Scientist: The target is an HTH cro/C1-type domain-containing protein from unclassified Roseburia, possibly just one domain of it: MNIDILFKKEYNAIYKKIFPESENIMSWNLLKRERKMAKTITEKLAIYIADNHLSVTQVARDTAISEDKLQVGAKESLNATEFLELCSYLNVKPEELKKW

The starting antibody Fv, numbered sequentially along each chain, is: VH: QVQLTESGPGLVAPSQSLSITCTVSGFSLTSFGVHWVRQPPGKGLEWLVVIYVNGNTAYNSALKSRLSISKDNSKSQVFLKMNSLQTDDTAMYYCARRAGMDYWGQGTTLTVSS VL: DIELTQSPATLSVTPGDSVSLSCRASQSVELYLHWYQQKSHESPRLLIKYANMLDSGIPSRFSGSGSGTDFTLSINSVETEDFGMYFCQQSYTRVFTFGGGTKLEIK

The two are predicted to dock like this:
Amino acid sequence: MNIDILFKKEYNAIYKKIFPESENIMSWNLLKRERKMAKTITEKLAIYIADNHLSVTQVARDTAISEDKLQVGAKESLNATEFLELCSYLNVKPEELKKW
Amino acid sequence: QVQLTESGPGLVAPSQSLSITCTVSGFSLTSFGVHWVRQPPGKGLEWLVVIYVNGNTAYNSALKSRLSISKDNSKSQVFLKMNSLQTDDTAMYYCARRAGMDYWGQGTTLTVSS
Amino acid sequence: DIELTQSPATLSVTPGDSVSLSCRASQSVELYLHWYQQKSHESPRLLIKYANMLDSGIPSRFSGSGSGTDFTLSINSVETEDFGMYFCQQSYTRVFTFGGGTKLEIK
């Protein structure tokens, strides 16, 4: 069984559930294969939280994501589910992050 | 492409009010906060105020009683109002995007003079 | 309010020199410190965000370091287009503040 194929299907299903009207779905293969891309996306969202002067503690509590992934300079990347849930929480479309 | 453009009255008499508008394009006011910063001629930068995506605001402590900020997300416009103008309010007024301000307008000059 | 003190006020250098500009905060701002360049008759330009992150399109000769109260902007091998004013700014507290600036000028 190819675990990457299973995770891709799960990611796409979660993406469509959260963002049903989106035309530009960020590919699971791109997110997973490009560790530099995953780190970049995590950092962009941490900066977004900081830019908007949102409480990291409150965001962590509301999303169940570790504060260590939400702070500027985060050492660990968001996983695919955390990424999509955080975007939904912040009201940010995942495809827009490429333009940031 | 991201752009911010300030527009204002240019010349205003003392004791009157300033109204200036920042019109943005290339991004949504539901995605990023907008700040106002001023610079008197030959002087440094002074942060004035921010309006965040959710409408929350924060103001320069010394100017809070004279400043207000609002926005219209559908028109992509942010509005700055400043009351009781004095000659030392003469400056270039900029709007800028985000907390590390990655895009700035070209600025609009306000001269407060009788 | 957090006071940011920039030093030196003026720095005279020859193109090719490497330089460091200082920004000191009156209390900790953690990593919430940004650096801007401003040339005559232009809007400020973001160089470094969050102490050490190079903004998109900024040459790699620029770098930032520090945390808490002491911050440094470094320019490795100054080029002629680098002359102008440099400002630091903190976004740690609700009320943002700028430093007074450092003028980088040709010797």

Colleague: All structures and binding outcomes here are computed, and none has been checked by experiment.

Scientist: The first candidate is VH Y52G with VL L31F+Y32W+R94K. VH Tyr52 rests on the target's Asn52 and His53, while VL Leu31 grazes its Val72, Tyr32 meets its Ala50 and Arg94 brushes its His53. What happens?

Colleague: Predicted binding is sharply reduced, and no reliable pose emerges. Losing the VH ring while enlarging two VL residues may spoil the fit, but the effects can't be separated.

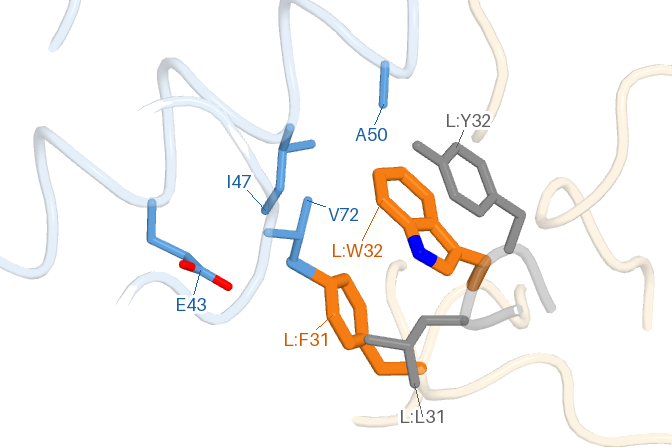
VL Y32W and L31F near target Glu43, Ile47, Ala50 and Val72, with old side chains gray, new ones orange and target residues blue. Here and below, any dashes link polar atoms that lie close in one sampled model; the description keeps to bonds found in a majority of the models.

Scientist: What about VL Y50F alone? This CDR-L2 tyrosine lies against the target's Ile47, Ala50 and Val72 and hydrogen-bonds to its Asp51, backbone included.

Colleague: Predicted binding is essentially unchanged, so the start remains the reference. Phenylalanine keeps the nonpolar contacts but loses the hydrogen bonds, while the VH Ala99 backbone gains one to Asp51. The hydroxyl seems dispensable.

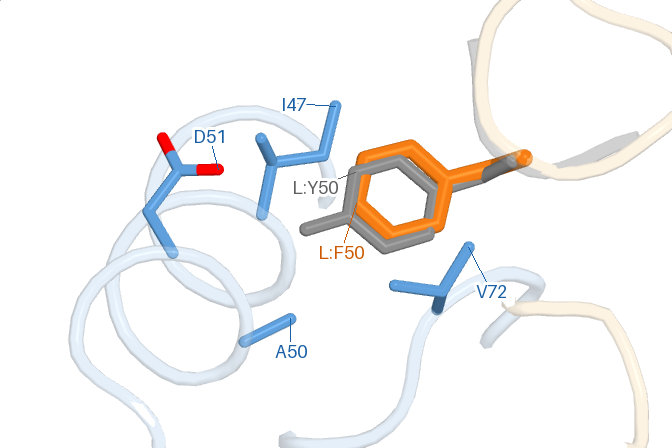
VL Y50F beside target Ile47, Ala50, Asp51 and Val72.

Scientist: And VH S31Y, in CDR-H1? The serine only skims the target's Tyr48.

Colleague: That is predicted to improve binding, and it becomes the reference. Tyrosine reaches the target's Val92, Glu96 and Trp100 and hydrogen-bonds to the backbone of its Lys93. The ring probably covers surface that serine is too short to reach.

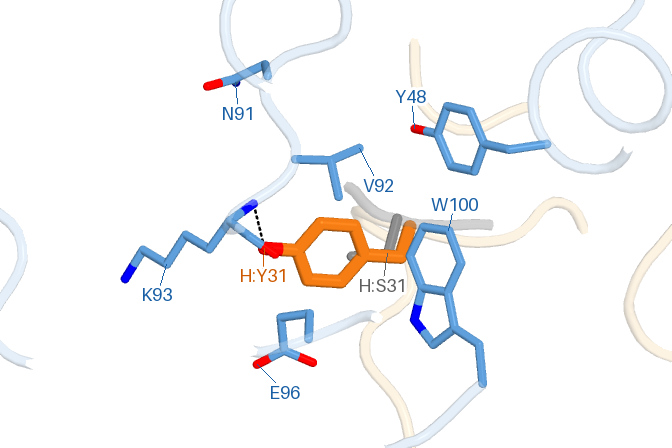
VH S31Y with target Tyr48, Asn91, Val92, Lys93, Glu96 and Trp100.

Scientist: In CDR-H2, VH Val53 lightly touches the target's Tyr48 and Asn52. What does V53I do?

Colleague: It leaves predicted binding about level and isn't kept. Isoleucine settles against Asn52, but extra hydrocarbon beside a polar amide apparently adds little.

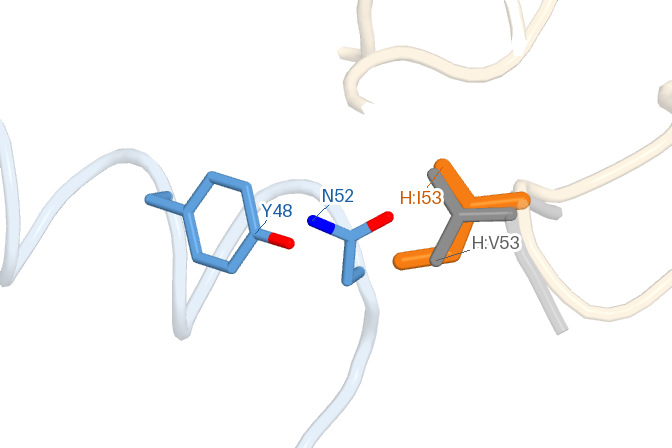
VH V53I near target Tyr48 and Asn52.

Scientist: Next is VH Y52F+G100R with VL Y50W+Y92V. VH Tyr52 leans on the target's Asn52, and Gly100 skims its Asp51. VL Tyr50 has its original contacts, and Tyr92 grazes the target's His53.

Colleague: The set is predicted to diminish binding greatly, with no dependable pose. Arginine and tryptophan might crowd the space around Asp51, though neither is tested alone.

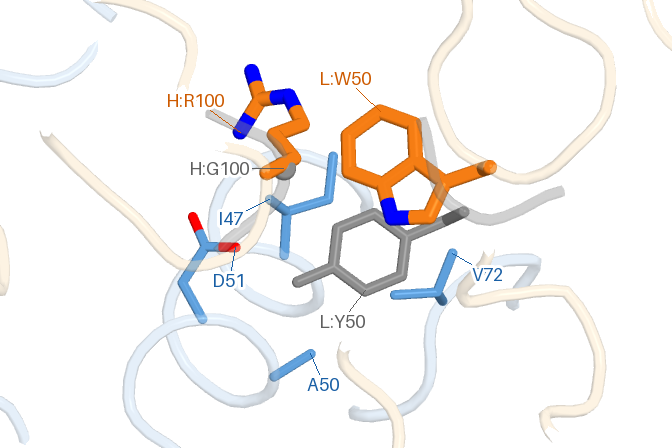
VL Y50W and VH G100R with target Ile47, Ala50, Asp51 and Val72.

Scientist: How about VH T30Y+A99Y with VL K49I+M53Y? VH Thr30 brushes the target's Tyr48, and Ala99 sits against its Asp51. VL Lys49, in the framework, grazes the target's Ile47, and Met53 contacts its Glu43 and Ile47.

Colleague: Predicted binding is heavily reduced. VL Tyr53 hydrogen-bonds to Glu43 and extends to the target's Val72 and Gly73, and VL Ile49 meets Ile47. VH Tyr99 stays on Asp51, while VH Tyr30 finds no lasting partner. However, VH Tyr52, VH Arg98 and VL Tyr32 lose their packing on the target's Asn52, Asp51 and Ala50, respectively. The added bulk may displace contacts that matter more.

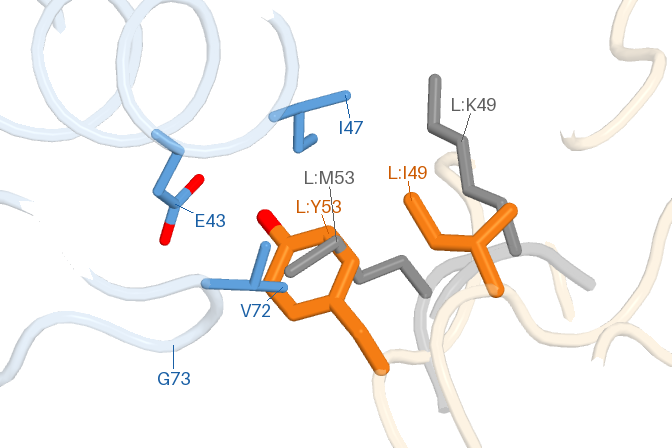
VL M53Y and K49I beside target Glu43, Ile47, Val72 and Gly73.

Scientist: Consider VH Y31W+R98S with VL Y32W+R94G. VH Tyr31 covers the patch around the target's Trp100, and Arg98, in CDR-H3, forms a salt bridge with its Asp51. VL Tyr32 meets the target's Ala50, and Arg94 skims its His53.

Colleague: This is predicted to impair binding severely, and the complex has no trustworthy pose. Removing the charge partner of Asp51 is a plausible cause, among several.

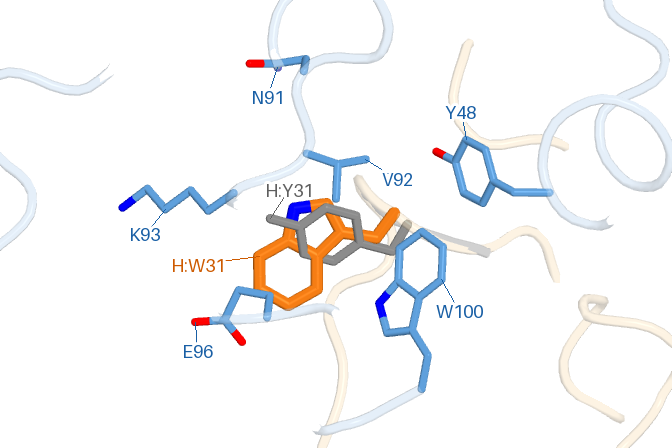
VH Y31W with target Tyr48, Asn91, Val92, Lys93, Glu96 and Trp100.

Scientist: What of VL S91N? The backbone of this CDR-L3 serine hydrogen-bonds to the target's His53.

Colleague: Predicted binding is reduced. The bond disappears, and asparagine makes only glancing contact with the target's Ala50 and His53. A larger side chain probably nudges the backbone out of place.

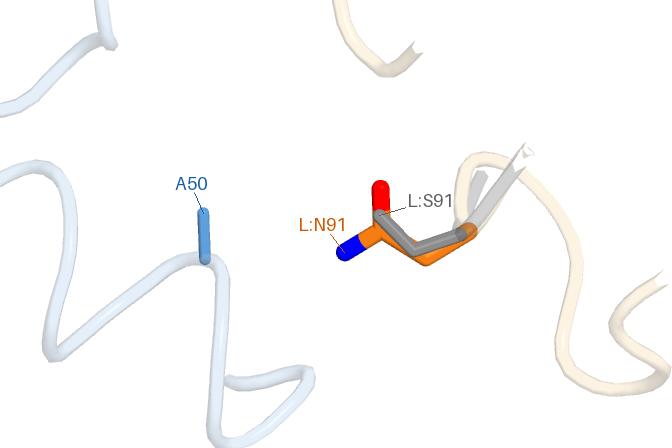
VL S91N next to target Ala50.

Scientist: Now take VH Y31F+R98H with VL R94L+F96Y. VH Tyr31 holds the target's Trp100 patch and Lys93 backbone, and Arg98 pairs with its Asp51. VL Arg94 and Phe96 both brush its His53.

Colleague: Predicted binding is greatly reduced, without a credible pose. Histidine is shorter than arginine and mostly neutral, so the salt bridge is again suspect. But both candidates that replace VH Arg98 also change VH Tyr31 and VL Arg94.

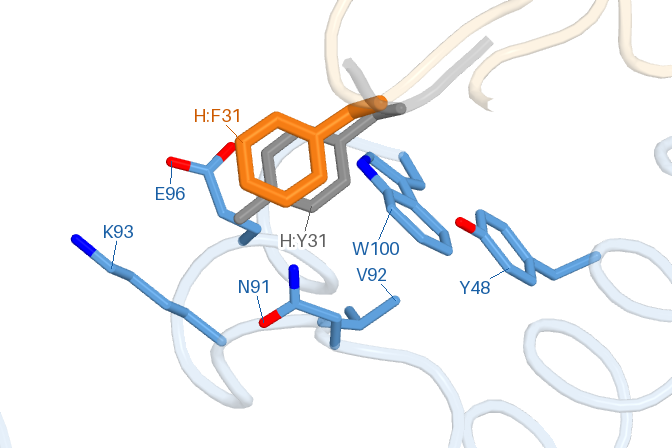
VH Y31F, laid onto the reference's pose, with target Tyr48, Asn91, Val92, Lys93, Glu96 and Trp100.

Scientist: And VH G33T? This CDR-H1 glycine hardly reaches the target's Asn52.

Colleague: The mutation is predicted to boost binding, and it joins S31Y in the reference. Threonine only grazes the target's Asp51 and Asn52, but VH Tyr52 gains a hydrogen bond to the target's His53, and VL Arg94 closes against that histidine. VH Arg98 loses packing but keeps its salt bridge. The benefit may be indirect, through a steadier loop.

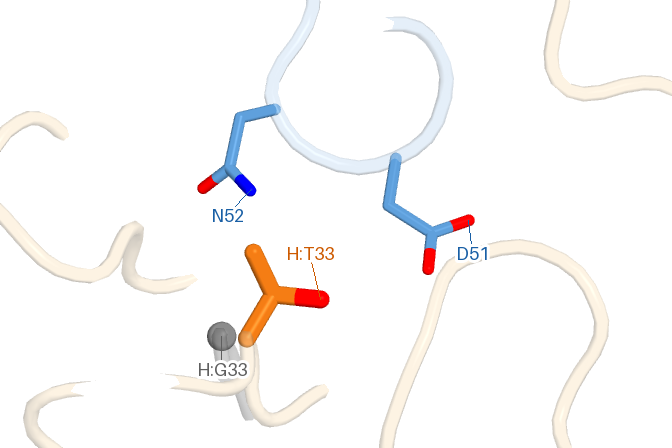
VH G33T beside target Asp51 and Asn52.

Scientist: Its neighbor, VH Phe32, lies against the target's Trp100. How does F32Q fare?

Colleague: It is predicted to impair binding, so phenylalanine stays. Glutamine scarcely touches the tryptophan, and a flexible amide is likely a poor substitute for ring-to-ring packing.

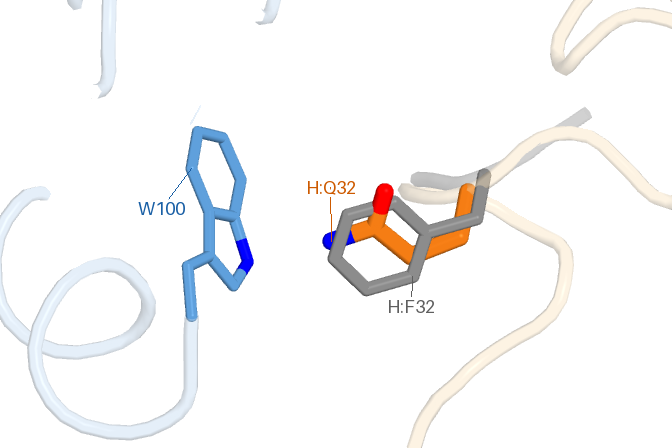
VH F32Q next to target Trp100.

Scientist: VL Thr93 now has a backbone hydrogen bond to the target's His53. What about T93D?

Colleague: Predicted binding is about the same, and the reference stands. Aspartate loses the bond and keeps only a light touch. The contacts don't explain why that costs so little.

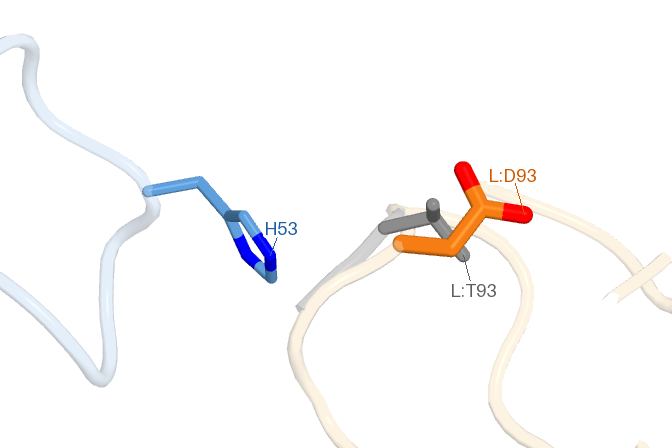
VL T93D near target His53.

Scientist: Then there is VL L31I+Y32Q+Y50F+R94K. Leu31 skims the target's Val72, Tyr32 meets its Ala50 and Arg94 rests on its His53. Tyr50 spans its Ile47, Ala50 and Val72 while bonding to its Asp51.

Colleague: Predicted binding is improved, and all four mutations carry forward. VL Ile31 presses on Val72, Gln32 eases off Ala50, Phe50 keeps the nonpolar contacts and Lys94 stays on His53. VH Thr33 now packs against the target's Asp51 and Asn52, and VH Tyr52 trades its His53 hydrogen bond for packing. VL Met53 loses its packing on Ile47, as does VL Phe96 on His53. A smaller residue at VL 32 may let the surfaces settle closer, but no single mutation can take the credit.

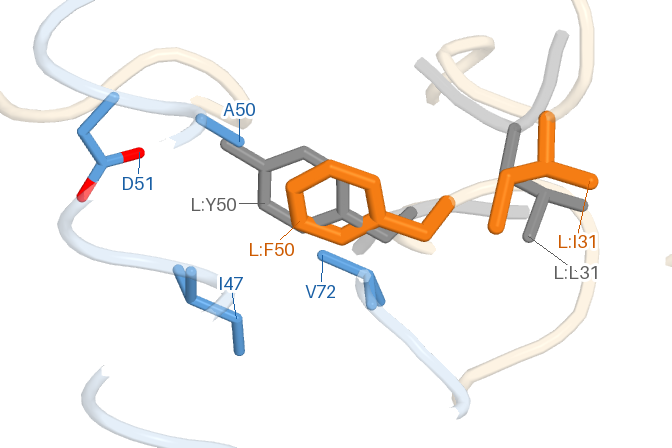
VL Y50F and L31I with target Ile47, Ala50, Asp51 and Val72.

Scientist: VH Val53 now lies against the target's Asn52 and hydrogen-bonds to it through its own backbone. What does V53P do?

Colleague: Predicted binding holds steady, and valine is retained. Proline, which has no backbone NH, keeps the packing without the bond. VH Thr33 loosens, while VH Tyr31 reaches the target's Tyr48 and VH Tyr52 regains its bond to the target's His53. These shifts may cancel out.

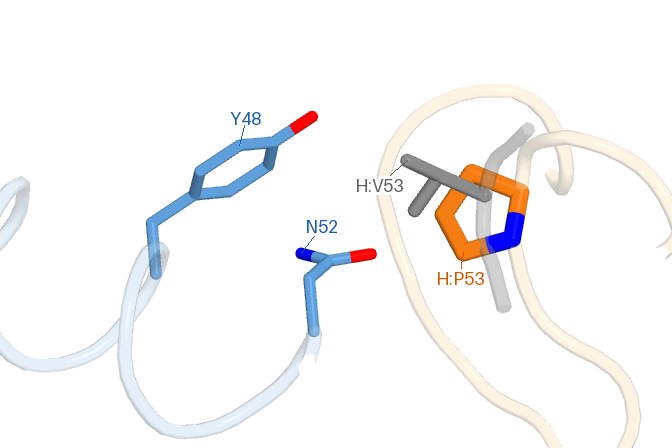
VH V53P near target Tyr48 and Asn52.

Scientist: And VL I31M+F50Y+T93F+F96Y? Ile31 contacts the target's Val72, and Phe50 covers its Ile47, Ala50 and Val72. The Thr93 backbone bonds to its His53, which Phe96 brushes.

Colleague: Together they are predicted to diminish binding and are set aside. VL Tyr50 recovers a hydrogen bond to the target's Asp51, which VL Tyr96 grazes. But VL Met31 has no stable contact, and VL Phe93 and Ser91 both lose their bonds to His53. Those losses probably outweigh the recovered bond.

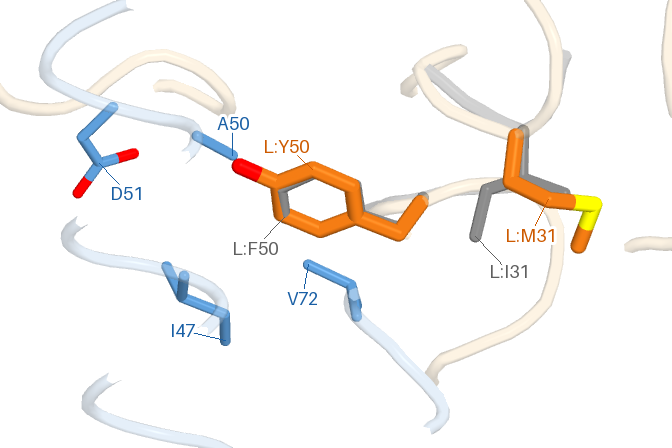
VL F50Y and I31M with target Ile47, Ala50, Asp51 and Val72.

Scientist: Which design is best overall?

Colleague: The one with VH S31Y+G33T and VL L31I+Y32Q+Y50F+R94K. Its predicted binding is greatly improved over the start, and its interface is modelled with confidence: VH: QVQLTESGPGLVAPSQSLSITCTVSGFSLTYFTVHWVRQPPGKGLEWLVVIYVNGNTAYNSALKSRLSISKDNSKSQVFLKMNSLQTDDTAMYYCARRAGMDYWGQGTTLTVSS VL: DIELTQSPATLSVTPGDSVSLSCRASQSVEIQLHWYQQKSHESPRLLIKFANMLDSGIPSRFSGSGSGTDFTLSINSVETEDFGMYFCQQSYTKVFTFGGGTKLEIK

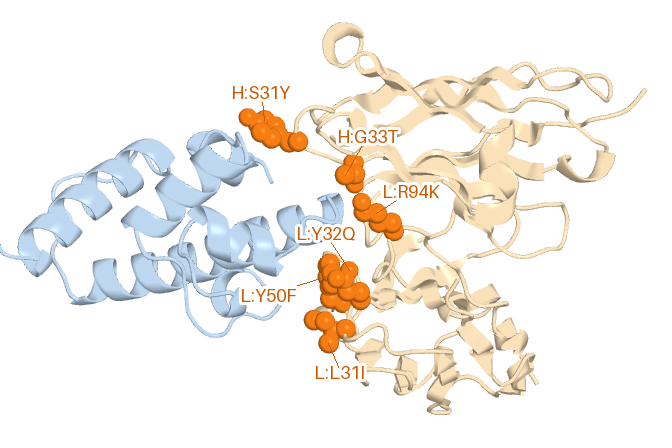
The final complex, with the target pale blue, the binder pale orange and side chains that differ from the start as orange spheres.

Scientist: So what does this target want from a binder?

Colleague: The predictions favor aromatic rings at VH 31 and 32, with tyrosine across the target's Val92, Glu96 and Trp100 and phenylalanine against that tryptophan. Around the target's Asp51, Asn52 and His53, they favor threonine at VH 33, in an interface that retains VH Tyr52, the VH Arg98 salt bridge and small VH Ala99. Serine at VL 91 suits the CDR-L3 backbone's hold on His53. The target's Ile47, Ala50 and Val72 take a ring at VL 50, with or without a hydroxyl, and the best design adds isoleucine at VL 31. VH 53 and VL 93 tolerate some variation.

They disfavor glutamine at VH 32 and asparagine at VL 91. On less direct evidence, they also argue against replacing VH Arg98, putting tryptophan at VL 32 or adding several bulky side chains at once.